# Mutating an antibody Fv against a bacterial coiled-coil protein

The binder covers a largely helical surface of a bacterial coiled coil domain-containing protein, where leucines and small residues lie among charged and polar side chains. It is an antibody Fv with heavy (HC) and light (LC) chains. All structures and outcomes here are computed predictions, not laboratory measurements.

Target: MGKKEDYVEKLATQLKLFGTRLDELKMRTENEAQEHKTRLLREISDLNAKRLDAQLNLHRLKETSGEVWETLVTGMDKAWGEMKDALHEVGEKFRQPR

Starting Fv: VH: QVQLQQSRAELARPGASVKMSCKASGYTSPIAYIQWVKQRPGQALEWIGYIIPGAGYTKNNQKFKDKATLTADKSSSTAYMQLSSLTSDDSAVYYCARHERGTAYWGQGTTLTVSS VL: DIVLTQSPAILSVTPGDSVSLSCRASQSVDEFLHWYQQRSHESPRLLITYAYSLVSGIPSRFSGNGSGTDFTLNINSVETEDFGMYFCQQVYGDTFTFGGGTKLEIK

Here is the predicted structure of the unmutated complex.
Amino acid sequence: MGKKEDYVEKLATQLKLFGTRLDELKMRTENEAQEHKTRLLREISDLNAKRLDAQLNLHRLKETSGEVWETLVTGMDKAWGEMKDALHEVGEKFRQPR
Amino acid sequence: QVQLQQSRAELARPGASVKMSCKASGYTSPIAYIQWVKQRPGQALEWIGYIIPGAGYTKNNQKFKDKATLTADKSSSTAYMQLSSLTSDDSAVYYCARHERGTAYWGQGTTLTVSS
Amino acid sequence: DIVLTQSPAILSVTPGDSVSLSCRASQSVDEFLHWYQQRSHESPRLLITYAYSLVSGIPSRFSGNGSGTDFTLNINSVETEDFGMYFCQQVYGDTFTFGGGTKLEIK
């Protein structure tokens, strides 16, 4: 399997898992007081928008090569790192982990 | 914070060409894109295309493939749109918008008037 | 091209009313749909990204829902600054497209 296909497959899998984690966090908000639930749902919605941005960029990556591909990968790696950190931070805000 | 500054209003004759600019300030991601949008008075928004300035990657609305050319200068953080073979139908406000991080920033618009 | 049809074309309301604006796509765009507001003589402003994600700084009286072909923008308790044009945009296809717009005006 080529380098490009490996990267695309790995990131697609990670974005799917990211979406699953957001669904789990959304369910956990039902255990929170209403004001806190509202803030958490807003943060989860923001992360879902970033996930969908990443899916669009993954589609663009599939259609590029050479220097264009390498530039997009660099930007995508940074965005993904920021998304993972933000997801972790939101997870830390729950009163009772499950 | 990203802010977009567009070039000044243009007055042109039919058959001429004009080149508009859209300058971003602040940090921008290499994967962010700038879209260009046309709006004639009292009408809907019409998508022209986008460019990812960091990569030089473009997608154009087929309707505008012979009308609009999108370019960018990464060193100056400026995107450009050139409109060629102008007609009165090209008279409109043209916007640029940068999308990144789940939001969008719009320029103030550049008005083009094409008159004989 | 994916055609977006917005309805109604004009919506006349009194401040305090709650309203829903419709955007229908000619084929599925999944969740890849944005909502914009444009007040008179202003640039468009992004309200909702990806069908339902409220953009930072936009009042919570705005919300969006839908997926696939049918999308709704909701405005709870319309305020005077909300009058203007509203556009949807799909970013799913190779060519992005806008809807024709809904004008929200004072009754």

Numbering is sequential along each chain. Binder residues are marked HC or LC, and all others belong to the target. Each design is made from, and compared with, the best so far, called the parent.

## 1. HC Tyr33Phe

HC Tyr33Phe is predicted to be affinity-reducing. The CDR-H1 tyrosine packs against Arg60, whereas phenylalanine finds no stable contact, so the hydroxyl may help seat the ring. Contacts also shift elsewhere: LC Phe96 meets Arg60, while LC Glu31 leaves Leu52.

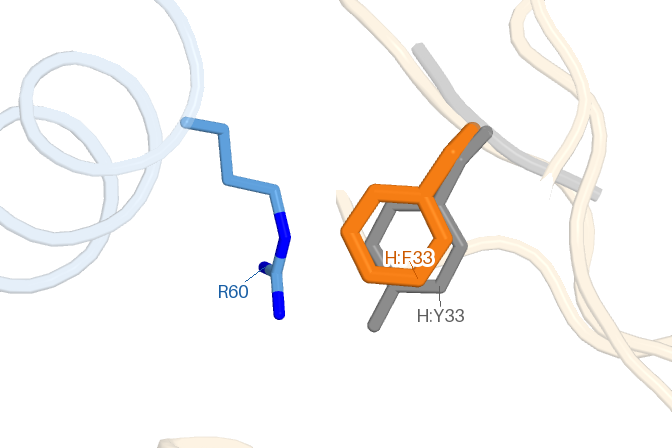
HC Tyr33Phe near Arg60, with the old side chain gray, the new one orange and the target blue. In every panel, a dashed line is a polar contact in that particular model; only those that persist from model to model count as bonds in the text.

## 2. LC Val55Ile

The LC Val55Ile variant is predicted to bind more strongly and becomes the parent. In CDR-L2, the valine backbone hydrogen-bonds to Arg42, while the larger isoleucine only grazes that residue. The contacts do not explain the gain.

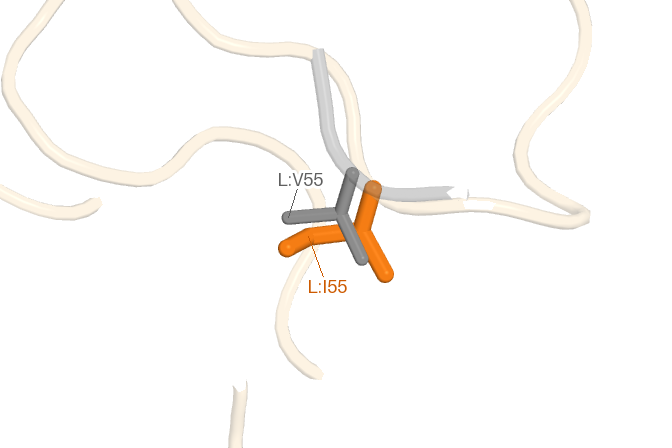
LC Val55Ile, with no target residue near enough to be drawn.

## 3. HC Pro30Thr

In the modelled complex, the HC Pro30Thr variant binds about as favorably as the parent, which is retained. The CDR-H1 proline rests on Gly75, and threonine merely brushes Thr71 and Gly75. Close packing here appears dispensable.

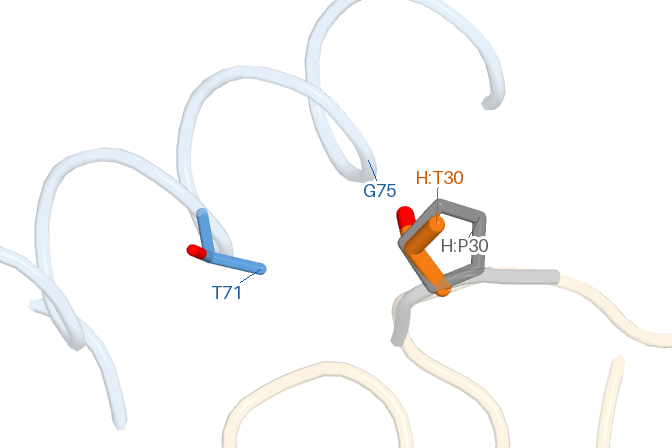
HC Pro30Thr beside Thr71 and Gly75.

## 4. HC Gly102Ala

Carrying HC Gly102Ala, the binder improves in predicted binding, and the mutation is kept. The parent's CDR-H3 glycine scarcely reaches Asp53, but alanine packs against Ala49, Lys50 and Asp53. The added methyl probably fills a small gap and may also steady the loop.

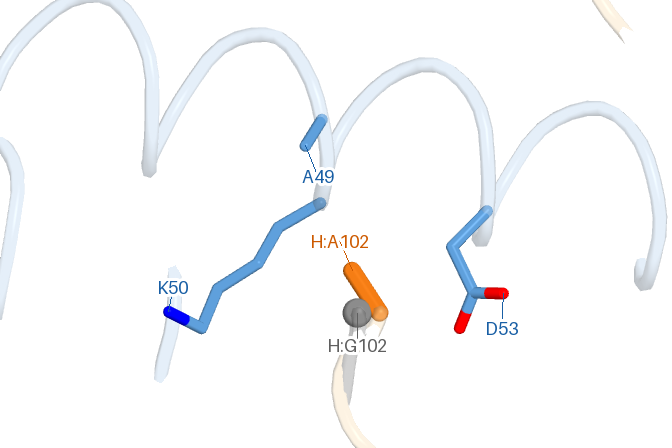
HC Gly102Ala with Ala49, Lys50 and Asp53.

## 5. LC Tyr50Lys

With LC Tyr50Lys, predicted affinity falls far below the parent's. This CDR-L2 tyrosine lies across Ala49, Leu52 and Asp53 and hydrogen-bonds to Asp53. Lysine keeps only the Leu52 packing and bonds to Gln55 instead, while the salt bridge from HC Lys59 to Glu63 is lost. A flexible, charged chain seems a poor substitute for a broad ring with a polar tip.

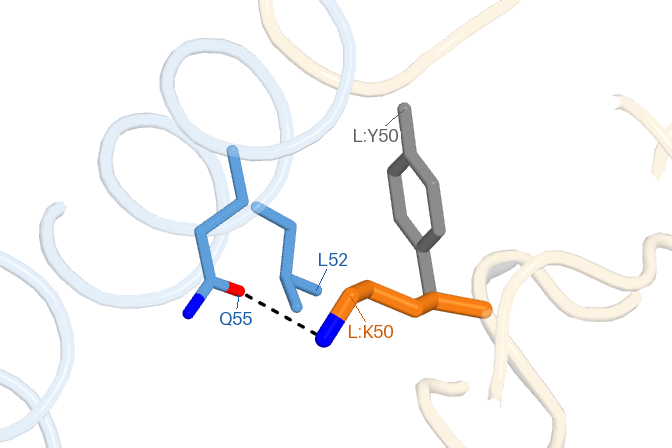
LC Tyr50Lys with Leu52 and Gln55, the old binder overlaid on the new pose.

## 6. HC Tyr57Arg/LC Leu54Gln

The computed annotation for HC Tyr57Arg/LC Leu54Gln is affinity-reducing. In CDR-H2, arginine trades the tyrosine's packing on Thr64 and Val68 for a salt bridge to Glu63 and hydrogen bonds to Thr64 and the Arg60 backbone. In CDR-L2, glutamine bonds to Arg42, where leucine only skims Asp46.

HC Tyr50 also loses Arg60, and HC Ala55 loses Thr71. The new polar contacts apparently do not repay these losses, though neither mutation can be singled out.

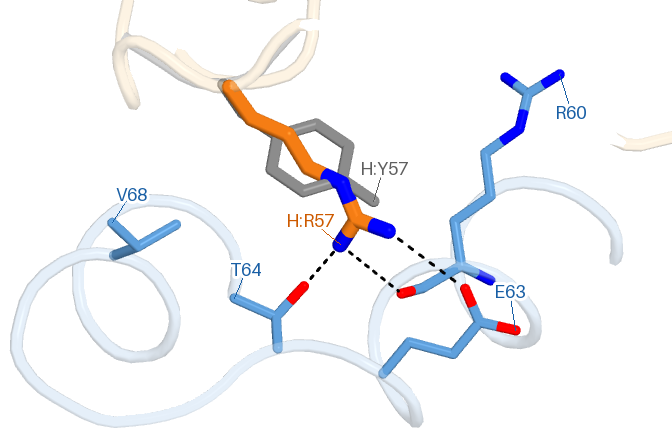
HC Tyr57Arg with Arg60, Glu63, Thr64 and Val68.

## 7. HC Ile31Glu/Gly54Asp

The HC Ile31Glu/Gly54Asp variant is expected to bind about as strongly as the parent and is not adopted. The CDR-H1 isoleucine packs on Leu72, Gly75 and Met76, and glutamate on Asn57 and Gly75. HC position 54 stays at the fringe of Thr71 with either residue. HC Ala55 leaves Leu72 as HC Arg101 reaches Ala79, so gains and losses may cancel.

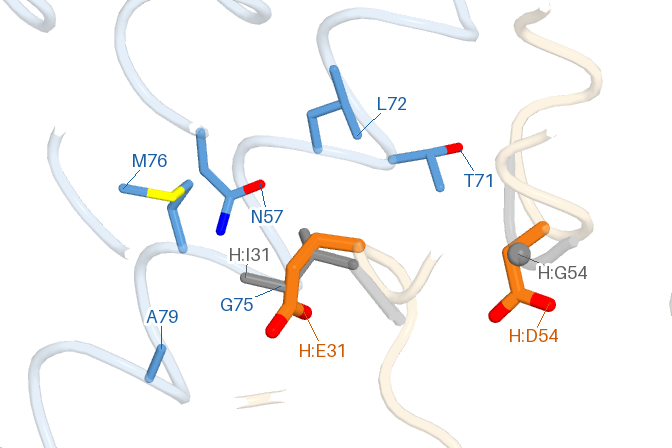
HC Ile31Glu/Gly54Asp with Asn57, Thr71, Leu72, Gly75, Met76 and Ala79.

## 8. HC Arg101Val

In complex with the target, the HC Arg101Val variant is predicted to bind less favorably than the parent. The CDR-H3 arginine forms a salt bridge with Glu82, which the short, uncharged valine replaces with packing on Lys50. HC Ala102 loses Lys50 and Asp53, and HC Tyr27 loses its hydrogen bond to Lys78. The salt bridge may help hold this region in place.

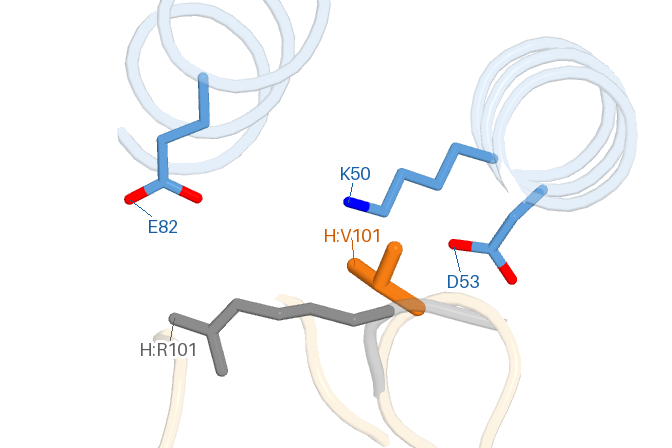
HC Arg101Val with Lys50, Asp53 and Glu82.

## 9. HC Tyr33Gly

Carrying HC Tyr33Gly, the binder is severely impaired in predicted binding. Removing the side chain abolishes its packing on Arg60. HC Tyr57 also leaves Val68, and HC Ala102 exchanges packing on Lys50 and Asp53 for a backbone hydrogen bond to Asp53. Together with the phenylalanine result, this suggests that both ring and hydroxyl matter.

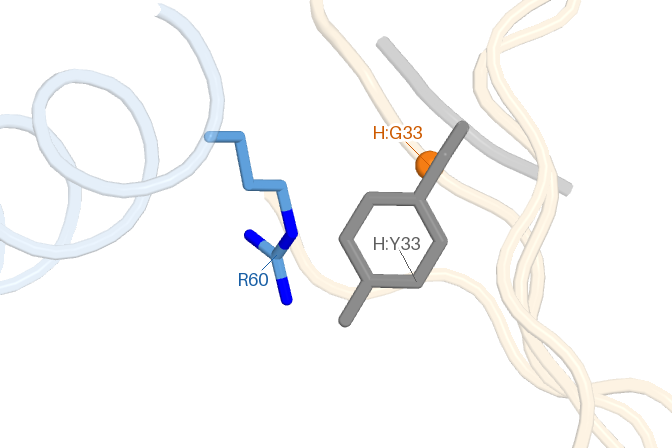
HC Tyr33Gly near Arg60.

## 10. HC Tyr57Phe

With HC Tyr57Phe, predicted affinity roughly matches the parent's, and tyrosine stays. Both rings pack on Thr64 and Val68. Unlike HC position 33, this site seems indifferent to the hydroxyl.

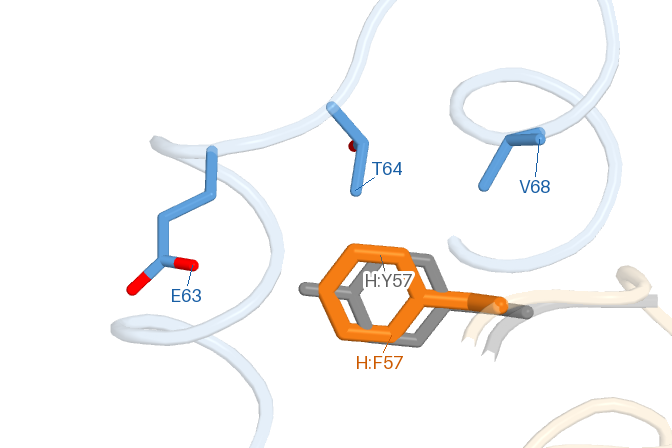
HC Tyr57Phe with Glu63, Thr64 and Val68.

## 11. HC Tyr27Asp

HC Tyr27Asp is predicted to be about affinity-neutral and is not carried forward. The CDR-H1 tyrosine packs against Lys78 and hydrogen-bonds to it. Aspartate makes no lasting contact despite its complementary charge, so the Lys78 interaction probably contributes little.

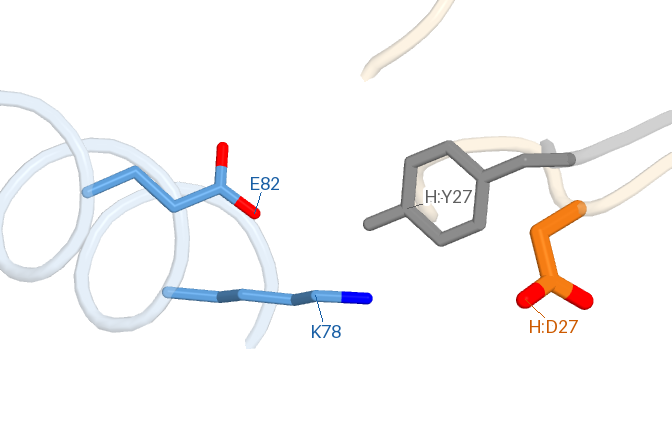
HC Tyr27Asp near Lys78 and Glu82.

## 12. HC Tyr27Pro/LC Tyr50Glu

The HC Tyr27Pro/LC Tyr50Glu variant is expected to bind far less strongly than the parent. Proline gives up Lys78, and glutamate keeps Leu52 but loses Ala49 and Asp53, whose charge it shares. Hydrogen bonds from HC Tyr50 to Arg60 and from LC Ser53 to Ser45 also disappear. Designs 5 and 11 point to the lost LC ring as the likelier cause, although an effect of proline cannot be excluded.

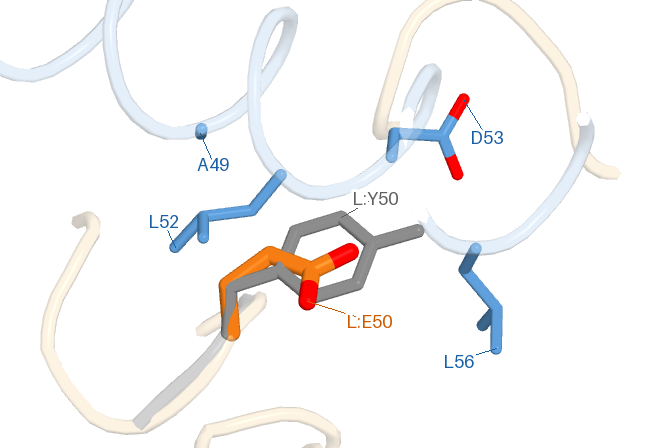
LC Tyr50Glu with Ala49, Leu52, Asp53 and Leu56.

## 13. LC Asp94Lys

In the modelled complex, the LC Asp94Lys variant binds about as favorably as the parent, which stands. The CDR-L3 aspartate sits near the like-charged Glu63, but lysine hardly reaches that residue and forms no salt bridge. Any relief of repulsion may be offset as LC Glu31 leaves Leu52 and LC Ser53 loses its bond to the Ser45 backbone.

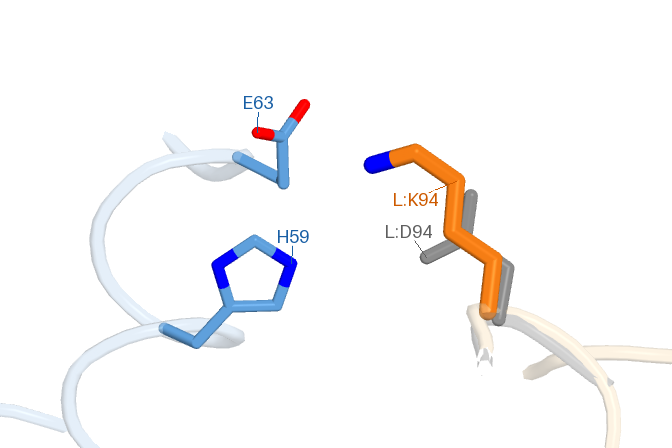
LC Asp94Lys near His59 and Glu63.

## 14. HC Ala102Pro/LC Phe96Arg

Carrying HC Ala102Pro/LC Phe96Arg, the binder is impaired in predicted binding. Proline loses the alanine's packing on Ala49, Lys50 and Asp53. In CDR-L3, arginine brings a positive charge close to Arg60, which phenylalanine only lightly touches. HC Tyr33 leaves Arg60, and HC Arg101 switches its salt bridge from Glu82 to Asp46. Lost packing and charge repulsion are both plausible causes, and this design cannot separate them.

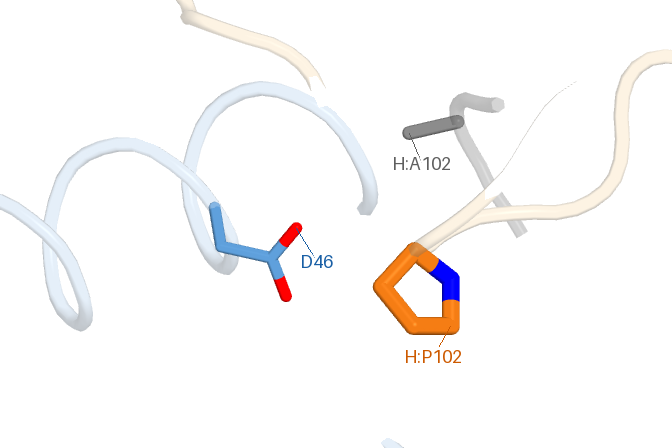
HC Ala102Pro with Asp46, the old binder overlaid on the new pose.

## 15. LC Ser53Thr/Phe96Tyr

With LC Ser53Thr/Phe96Tyr, predicted affinity rises above the parent's, and both mutations are kept. In CDR-L2, threonine preserves the serine's hydrogen bonds to the Ser45 side chain and backbone, and adds packing on Ser45 and Ala49. Tyrosine turns a marginal contact with Arg60 into a hydrogen bond, and the HC Ala102 backbone bonds to Asp53. Each mutation adds a small group while preserving the original shape, but their separate contributions are unknown.

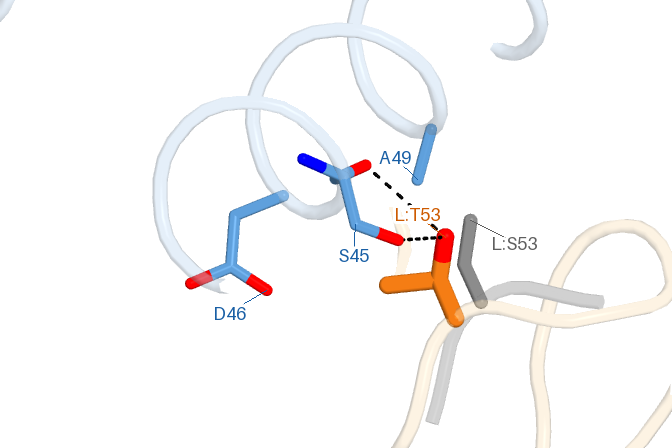
LC Ser53Thr with Ser45, Asp46 and Ala49.

## What the target wants from a binder

Design 15 is the best overall, combining HC Gly102Ala with LC Ser53Thr/Val55Ile/Phe96Tyr. Its predicted binding is far better than that of the starting Fv, and its interface is modelled with confidence.

Final Fv: VH: QVQLQQSRAELARPGASVKMSCKASGYTSPIAYIQWVKQRPGQALEWIGYIIPGAGYTKNNQKFKDKATLTADKSSSTAYMQLSSLTSDDSAVYYCARHERATAYWGQGTTLTVSS VL: DIVLTQSPAILSVTPGDSVSLSCRASQSVDEFLHWYQQRSHESPRLLITYAYTLISGIPSRFSGNGSGTDFTLNINSVETEDFGMYFCQQVYGDTYTFGGGTKLEIK

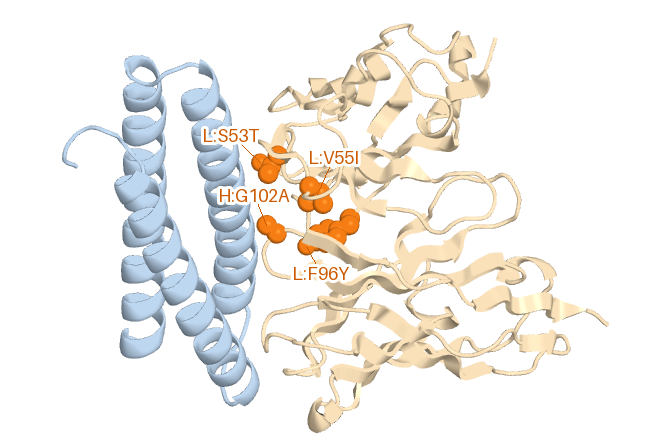
The final complex, with the target pale blue, the binder pale orange and the mutated side chains as orange spheres.

The predictions favor tyrosines at two main sites. LC Tyr50 covers Ala49, Leu52, Asp53 and Leu56. Arg60 is surrounded by HC Tyr33, HC Tyr50 and LC Tyr96, whose side chains supply packing or uncharged hydrogen bonds. In CDR-H3, the models prefer arginine at HC 101 to reach Glu82 and alanine at HC 102 to fit against Ala49, Lys50 and Asp53.

Either tyrosine or phenylalanine suits HC 57, over Thr64 and Val68. Threonine at LC 53 and tyrosine at LC 96 are favored as a pair, and isoleucine at LC 55 for reasons the contacts leave unclear. HC 27, 30, 31 and 54 and LC 94 tolerate substitution in the neutral designs without predicted benefit.

The predictions argue against replacing HC Tyr33, placing a charge at LC 50 or giving up the Glu82 salt bridge. Arginine at HC 57 or LC 96 and proline at HC 102 are also suspect, though each is seen only alongside another mutation. Overall, this surface appears to reward small additions to existing contacts more than new charges.